# Minibinder design against the putative methyltransferase YcgJ

The target is the putative methyltransferase YcgJ from Eubacteriales.

Target sequence: MDVKTYFDKMADTWDEDILPIDEVRRCIVFLSGVKEHTRVLDVACGTGAMFVALQEKNPEHITAIDVSEKMAEIAKNKVKDNPLFDVRCGDFFEIEDEKYDCIMIYNAYPHFTDKEKLAAKVSQLLTPDGRFVVAHGAGKEVINLHHSNVPKEITSQLLSAQEECEYWKKCFNMDILIDTQKFYMLSGTIAL

Starting minibinder: MAFVVRLKLLDDDDDDPPPPDEEDDDGDLVPVKPSKIDDLPFDVDDPDVEIYEEDGVLVLIFD

This is the structural model for those sequences.
């Protein structure tokens, strides 16, 4: 079963147990430095969990992409008629000739099983001063437990922040490594 | 409900790995060197975040 098919099945019930506002998402966006004039890419955006926290910073623009047609449609409907957002159904790896100031991957990173390919693509799509963010709204043990029922071909174990940052050091100067029981965040800027 | 991040301020002169912090009862303490805080992307004067320092810990509170 591939990522698209799995998340198309999960989409209809995805939001039922999620509160509309979650302070951890505000924390993640604050730590990322998103502000006015920031162009944001929300990778594997799902049903739009980060949209409220991102919008509160009044960035220049938010592009959001998910390979799941059902996830993307739900996310589009949440921001219907809002020109701040461009929600796409598509493959992140097929984006070309676009640049972003912040690329954010929230609650989705384990589903990108080729981490070096991911880091290289993120580097390609960032401006020279751009930042990537990999984050989860819970600690890695909780995330790995939730993913124990996900097909093994579409997920991986979330390693410690110190271990996972090794995939990113070729392309990035790492400056945020947070690995607590409450949340998880890796972030860095383009290296020379 | 509030969300709290605690940044344990390390000694800038100490290159050793930080020891396990036995006072980290909630598992939410993040070690950081004070000189590194100025290089981070976030705005410490952001009015939407309550920020204070207590006993060598910088506390960020999100509502």
């Amino acid at each position: 079963m591939d990522v698209k098919t799995y998340f198309d099945k999960m989409a209809d019930t995805w939001d039922e147990d999620i509160l509309p506002i979650d302070e951890v998402r505000r924390c993640i966006v604050f730590l990322s430095g998103v502000k006015e004039h920031t162009r944001v890419l929300d990778v594997a955006c799902g049903t739009g969990a980060m949209f409220v926290a991102l919008q509160e910073k009044n960035p220049e623009h938010i592009t959001a992409i998910d390979v799941s047609e059902k996830m993307a449609e739900i996310a589009k409907n949440k921001v219907k008629d809002n020109p701040l957002f461009d929600v796409r159904c598509g493959d992140f790896f097929e984006i070309e000739d676009e640049k972003y100031d912040c690329i954010m991957i929230y609650n989705a990173y384990p589903h990108f099983t080729d981490k070096e390919k991911l880091a290289a693509k993120v580097s390609q799509l960032l401006t020279p001063d751009g930042r990537f963010v990999v984050a989860h709204g819970a600690g890695k043990e909780v995330i790995n437990l939730h993913h124990s029922n996900v097909p093994k071909e579409i997920t991986s174990q979330l390693l410690s922040a110190q271990e996972e940052c090794e995939y990113w050091k070729k392309c990035f100067n790492m400056d945020i490594l947070i690995d607590t029981q409450k949340f998880y965040m890796l972030s860095g800027t383009i290296a020379l | 409900m509030a969300f709290v991040v605690r940044l344990k301020l390390l000694d800038d002169d100490d290159d050793d790995p930080p020891p396990p912090d036995e006072e980290d009862d909630d598992g939410d303490l993040v070690p950081v060197k004070p000189s590194k805080i100025d290089d981070l992307p976030f705005d410490v004067d952001d009015p939407d975040v309550e920020i204070y320092e207590e006993d060598g810990v910088l506390v960020l509170i999100f509502d």

All structures and effects on binding described here are computed predictions, not measurements.

Round 1. With p.Phe3Leu, p.Pro41Tyr and p.Ile51Leu, the binder is predicted to bind much more weakly than the starting baseline. Originally, Phe3 lies against target Glu23, Val24, Cys27, Lys182 and Phe183, Pro41 meets target Ser32, Gly33 and Arg131, and Ile51 grazes target Phe30. The variant cannot be placed reliably, and no single mutation can be blamed.

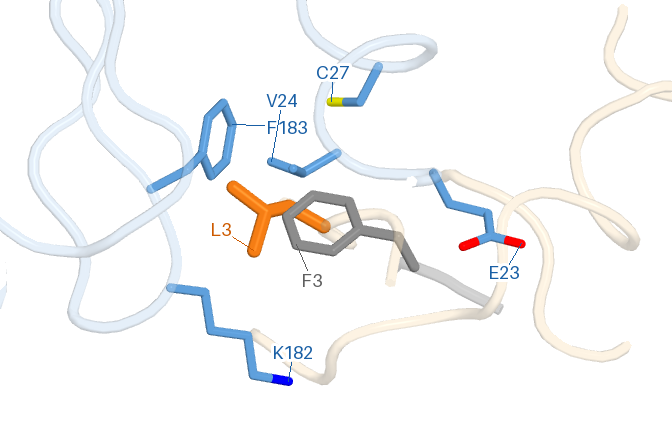
Mutation p.Phe3Leu on the earlier pose, with the old side chain gray, the new one orange, and target Glu23, Val24, Cys27, Lys182 and Phe183 blue. Only one of the repeated predictions is pictured each time, with dashes for its possible hydrogen bonds; the text counts only contacts that most of the models share.

Round 2. Combining p.Phe62Leu and p.Asp63Ala gives a poorer predicted binder. In the baseline, the Phe62 ring covers target Arg26, Cys27 and Phe30, while the Asp63 backbone hydrogen-bonds to target Arg26. The new pose is uncertain, but alanine keeps its backbone, so losing the broad aromatic face is the more plausible cost.

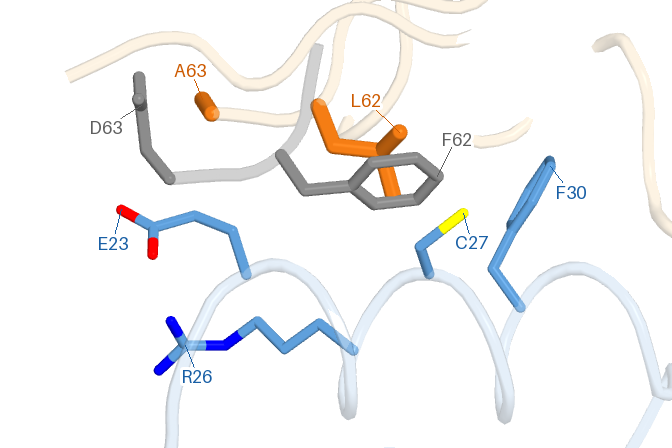
Mutations p.Phe62Leu and p.Asp63Ala with target Glu23, Arg26, Cys27 and Phe30.

Round 3. The modelled interface improves with p.Pro17Phe and p.Val30Ile, and this variant becomes the baseline. Pro17 has no lasting contact, whereas Phe17 reaches from its loop across target strand residues Met174, Asp175, Ile176 and Leu177, a largely hydrophobic stretch that should suit a ring. Binder Ile30 keeps valine's contact with target Ile178 and adds Thr180. Binder Lys33 gains a backbone hydrogen bond with target Asp175 and Leu60 meets target Phe30, although the backbone bond from binder Gly27 to target Gln181 disappears. The two mutations share the credit.

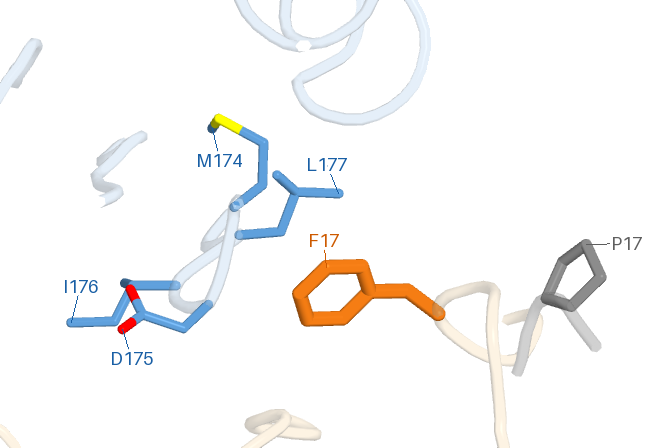
Mutation p.Pro17Phe, with the old binder laid onto the new pose, beside target Met174, Asp175, Ile176 and Leu177.

Round 4. After p.Pro34Arg and p.Pro41Trp, the binder is predicted to bind more weakly. Pro34 brushes target Asp175 and Pro41 rests on target Arg131, but neither replacement holds a contact. Binder Phe42 also loses target Leu31, and binder Asp48 comes near the like-charged target Glu56. Removing the prolines may loosen the loops that position these residues.

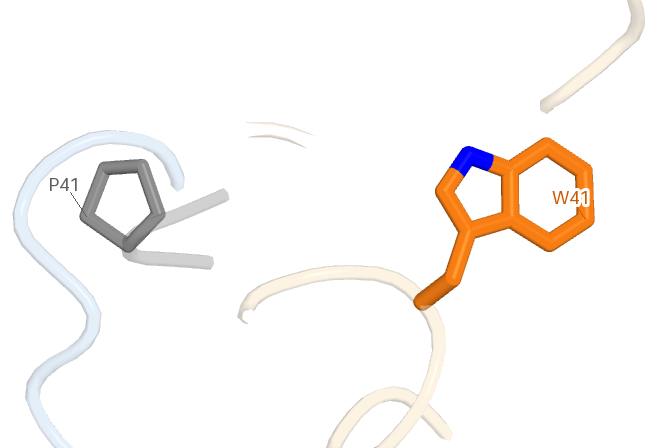
Mutation p.Pro41Trp, with the old binder laid onto the new pose and no target residue near enough to draw.

Round 5. The pair p.Phe17Ala and p.Ile30Glu makes the modelled interface deteriorate sharply, leaving no dependable pose. Alanine cannot cover target Met174 to Leu177 as Phe17 does, and glutamate puts a charge where binder Ile30 meets target Ile178 and Thr180. Either could weaken the hold on this nonpolar strand surface.

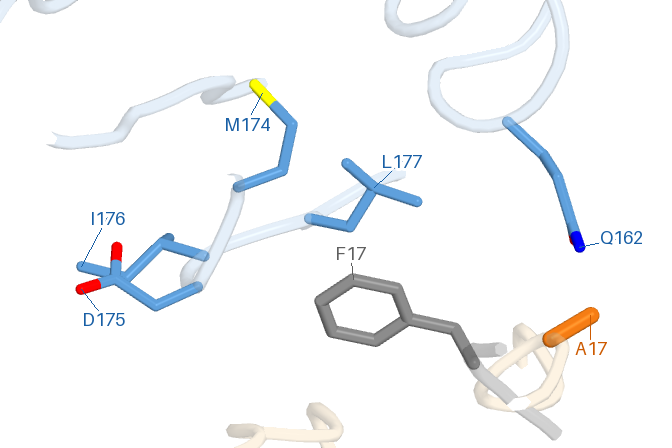
Mutation p.Phe17Ala on the earlier pose, with target Gln162 and Met174 to Leu177.

Round 6. A variant carrying p.Pro41Asn, p.Val49Ala and p.Ile51Leu is a far poorer predicted binder. In the baseline, Pro41 touches target Arg131, and Val49 and Ile51 both lean on target Phe30. Shrinking one and reshaping the other may spoil the hydrophobic fit around that ring, though the new placement is too uncertain to show it.

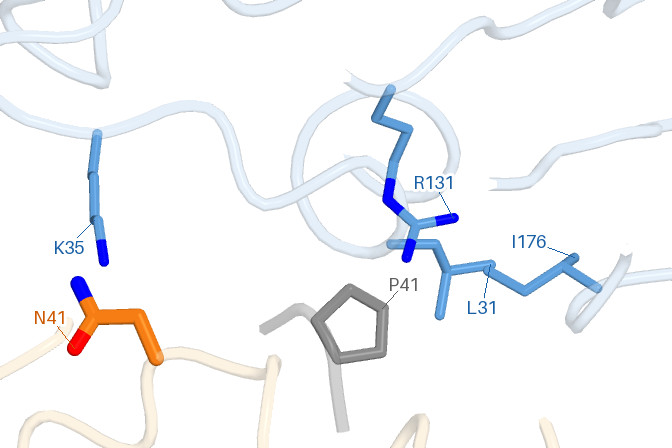
Mutation p.Pro41Asn on the earlier pose, with target Leu31, Lys35, Arg131 and Ile176.

Round 7. With p.Phe3Ile and p.Phe62Trp, the binder is predicted to bind far more weakly and has no trustworthy pose. Both original rings sit on the same target helix, sharing Glu23 and Cys27. Isoleucine branches close to the backbone and tryptophan is bulkier, so the problem may be shape, since both remain hydrophobic.

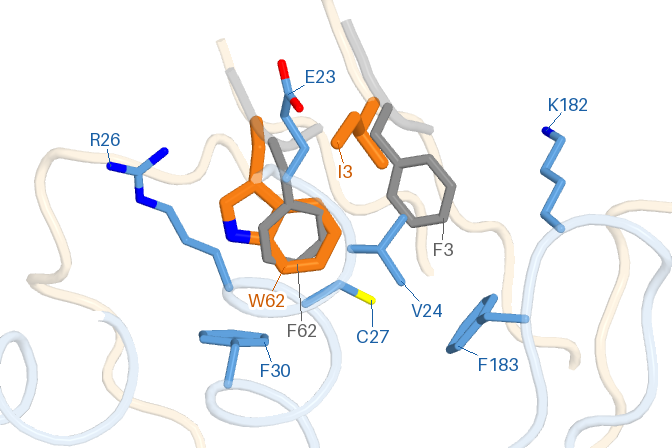
Mutations p.Phe3Ile and p.Phe62Trp on the earlier pose, with target Glu23, Val24, Arg26, Cys27, Phe30, Lys182 and Phe183.

Round 8. The modelled interface deteriorates under p.Leu7Ala, p.Ile30Phe and p.Pro41Leu. Beforehand, Leu7 just reaches target Leu31, binder Ile30 lies on target Ile178 and Thr180, and Pro41 on target Arg131. A ring at binder position 30 may crowd the target strand, but without a reliable pose this cannot be separated from the shortened Leu7 or the lost proline.

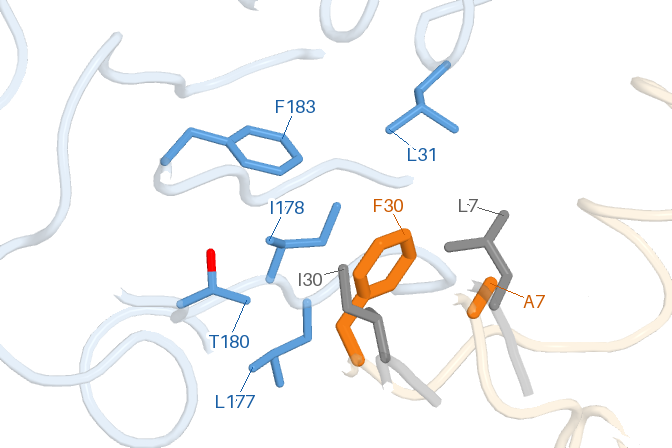
Mutations p.Ile30Phe and p.Leu7Ala with target Leu31, Leu177, Ile178, Thr180 and Phe183.

Round 9. Introducing p.Phe3Tyr and p.Phe42Val leaves predicted binding essentially unchanged, and the baseline stays. Tyr3 retains target Glu23 and Val24 but gives up Cys27, Lys182 and Phe183, while Val42 touches target Phe30 and Leu31 just as Phe42 does. Binder Pro41 gains a backbone hydrogen bond with target Gly33, perhaps offsetting the losses. Neither phenylalanine appears indispensable.

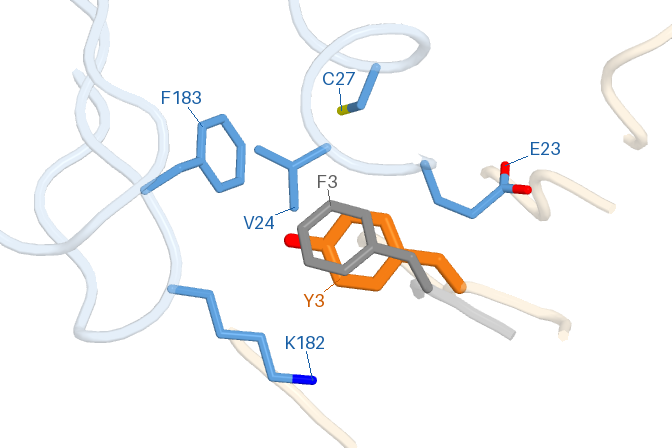
Mutation p.Phe3Tyr with target Glu23, Val24, Cys27, Lys182 and Phe183.

Round 10. Together, p.Phe3His, p.Val4Ala and p.Lys33Glu yield a much poorer predicted binder whose position is unresolved. Histidine brings a polar ring to the site by target Val24, and Val4 has only a glancing contact with target Lys182 to lose. Binder Lys33 lies against target Asp175, so glutamate could repel that residue and disturb their backbone hydrogen bond.

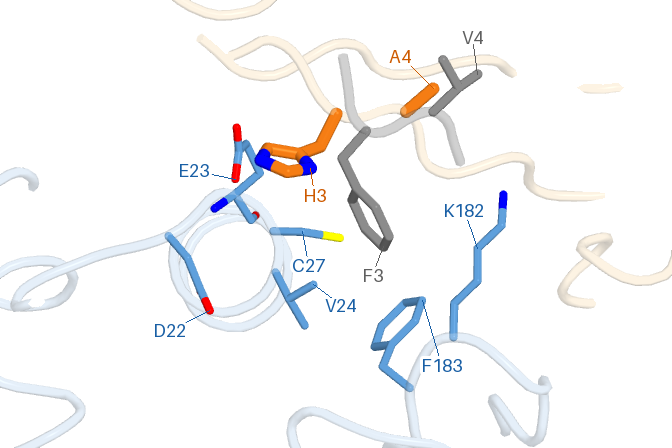
Mutations p.Phe3His and p.Val4Ala on the earlier pose, with target Asp22, Glu23, Val24, Cys27, Lys182 and Phe183.

Round 11. With p.Phe3Leu, p.Ile30Ala and p.Phe62Tyr, the binder is predicted to bind much more tightly, and all three mutations enter the baseline. Each residue touches less than before: Leu3 keeps target Glu23, Val24 and Lys182, Ala30 only target Ile178, and Tyr62 target Glu23, Arg26 and Cys27 without Phe30. The gains are elsewhere, as binder Leu7 reaches target Ile178 and binder Pro31 meets target Leu177 and forms a backbone hydrogen bond with it. Smaller side chains may let the strands draw together, although no mutation is isolated. Leu3, also present in round 1, is evidently acceptable in this setting.

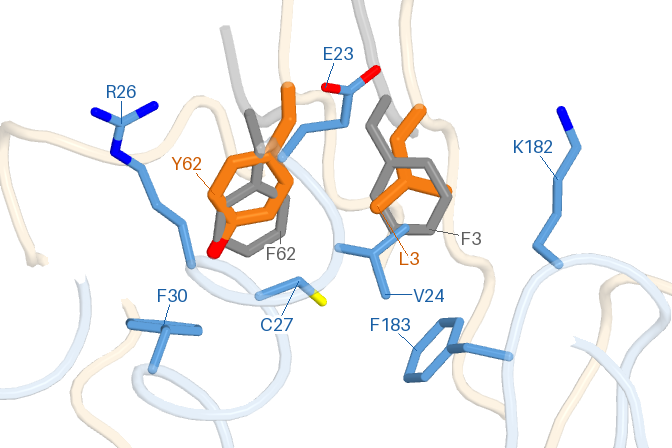
Mutations p.Phe3Leu and p.Phe62Tyr with target Glu23, Val24, Arg26, Cys27, Phe30, Lys182 and Phe183.

Round 12. The modelled interface deteriorates markedly with p.Leu7Glu and p.Phe17Tyr, and no convincing pose remains. Glutamate replaces the nonpolar partner of target Ile178 with a charge that would be costly to bury. Tyrosine adds a hydroxyl to the ring lying on target Met174, Asp175 and Leu177, and might shift the backbone hydrogen bond from binder residue 17 to target Gln162. Either change could be responsible.

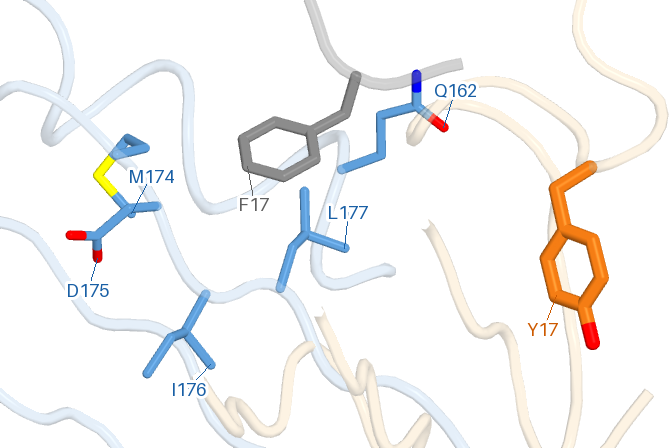
Mutation p.Phe17Tyr on the earlier pose, with target Gln162 and Met174 to Leu177.

Round 13. The combination of p.Leu3Ile, p.Pro18Asn and p.Asp43Lys is a far poorer predicted binder, with no settled placement. Pro18 and Asp43 only skim target Gln162 and Phe30, respectively, so their contacts explain little. Leu3 meets target Glu23, Val24 and Lys182, and as in round 7, isoleucine's branching may fit badly there.

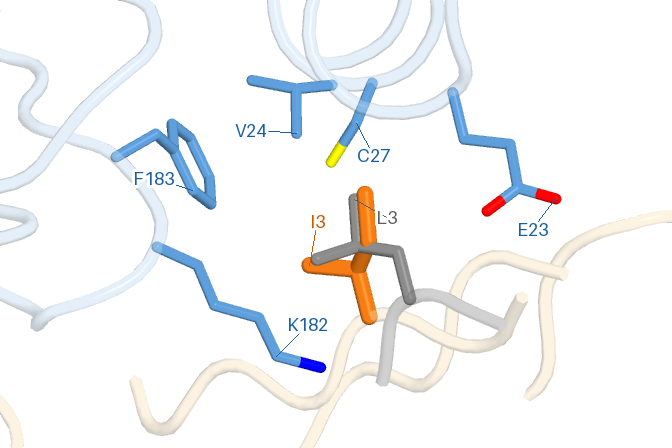
Mutation p.Leu3Ile with target Glu23, Val24, Cys27, Lys182 and Phe183.

Round 14. Adding p.Asp28Glu and p.Pro31Ala gives a better predicted binder, which becomes the baseline. Asp28 scarcely reaches target Thr180, but the longer Glu28 rests against it and hydrogen-bonds to the backbone of target Gln181. Binder Ala31 loses proline's side-chain contact with target Leu177 but keeps the backbone bond. Binder Leu29 now touches Leu177 and pairs with the backbone of target Asp179, while Phe17 regains target Ile176. Proline lacks an amide hydrogen and fits strands poorly, so its removal may help extend the pairing, though Glu28 could matter as much.

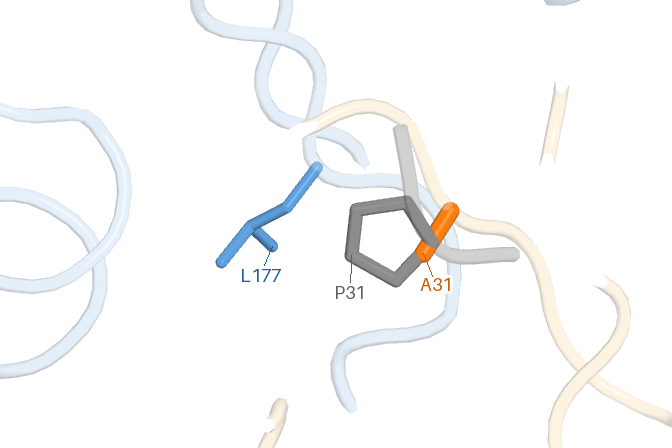
Mutation p.Pro31Ala with target Leu177.

Round 15. With p.Pro18Glu and p.Ala30Val, the binder is predicted to bind much more weakly, and its pose becomes unreliable. Pro18 is marginal to target Gln162, whereas binder Ala30 faces target Ile178 in the middle of the paired strand. Valine is accommodated there in the starting design, but may be too large for the extended pairing.

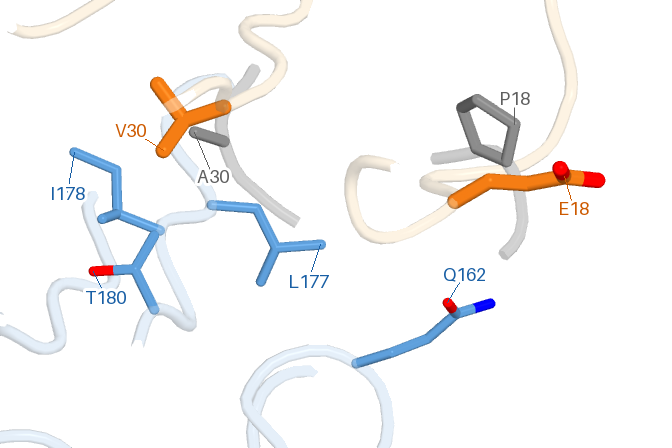
Mutations p.Ala30Val and p.Pro18Glu with target Gln162, Leu177, Ile178 and Thr180.

Round 16. The modelled interface deteriorates with p.Leu7Val, p.Pro18Glu and p.Tyr62Phe. The shorter Val7 loses target Ile178, although Glu18 now contacts target Gln162 and Phe62 adds target Phe30 to tyrosine's contacts. Also lost are the salt bridge from binder Asp16 to target Lys169 and the backbone hydrogen bonds from binder Val4 and Phe17 to target Lys182 and Gln162. The added contacts apparently do not compensate. Because Glu18 is compatible with a defined pose here, Val30 looks the likelier cause of the larger decline in round 15.

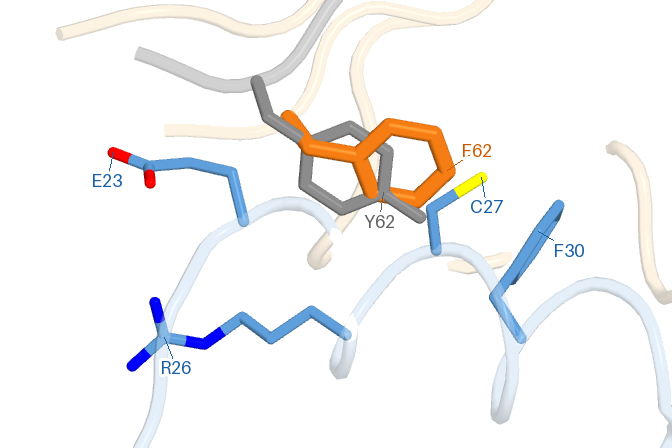
Mutation p.Tyr62Phe with target Glu23, Arg26, Cys27 and Phe30.

The best design is the round 14 baseline, which has a confidently modelled interface and is predicted to bind far more tightly than the start. It carries p.Phe3Leu, p.Pro17Phe, p.Asp28Glu, p.Val30Ala, p.Pro31Ala and p.Phe62Tyr.

Final sequence: MALVVRLKLLDDDDDDFPPPDEEDDDGELAAVKPSKIDDLPFDVDDPDVEIYEEDGVLVLIYD

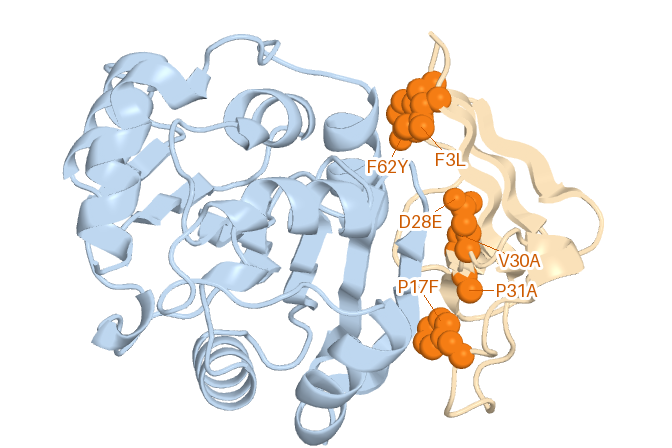
The whole final complex, with the target pale blue, the binder pale orange and side chains that differ from the start as orange spheres.

The predictions favor a binder that pairs a strand with the target's Asp175 to Asp179, through the backbones of binder Leu29, Ala31 and Lys33. The favored strand has a small residue at position 30, no proline at 31, and Glu28 just before it reaching target Thr180 and Gln181. Nonpolar side chains cover this region, with binder Phe17 over target Met174 to Leu177, Val32 on target Ile176 and Leu7 on target Ile178.

On the target helix, the predictions favor binder Leu3 by Glu23 and Val24, and an aromatic residue at binder position 62, best seen with tyrosine, by Arg26 and Cys27. Binder residues 42, 49, 51 and 60 supply hydrophobic contacts around target Phe30, and binder Asp16 and Asp46 form salt bridges with target Lys169 and Lys57.

In the binder, the predictions argue against charge at positions 7 and 30, bulk at 30, shortening Leu7, isoleucine or histidine at 3, leucine or tryptophan at 62, an acid at 33, and replacing Phe17 or Pro41. Every round combines mutations, so these preferences are inferences that single substitutions would need to test.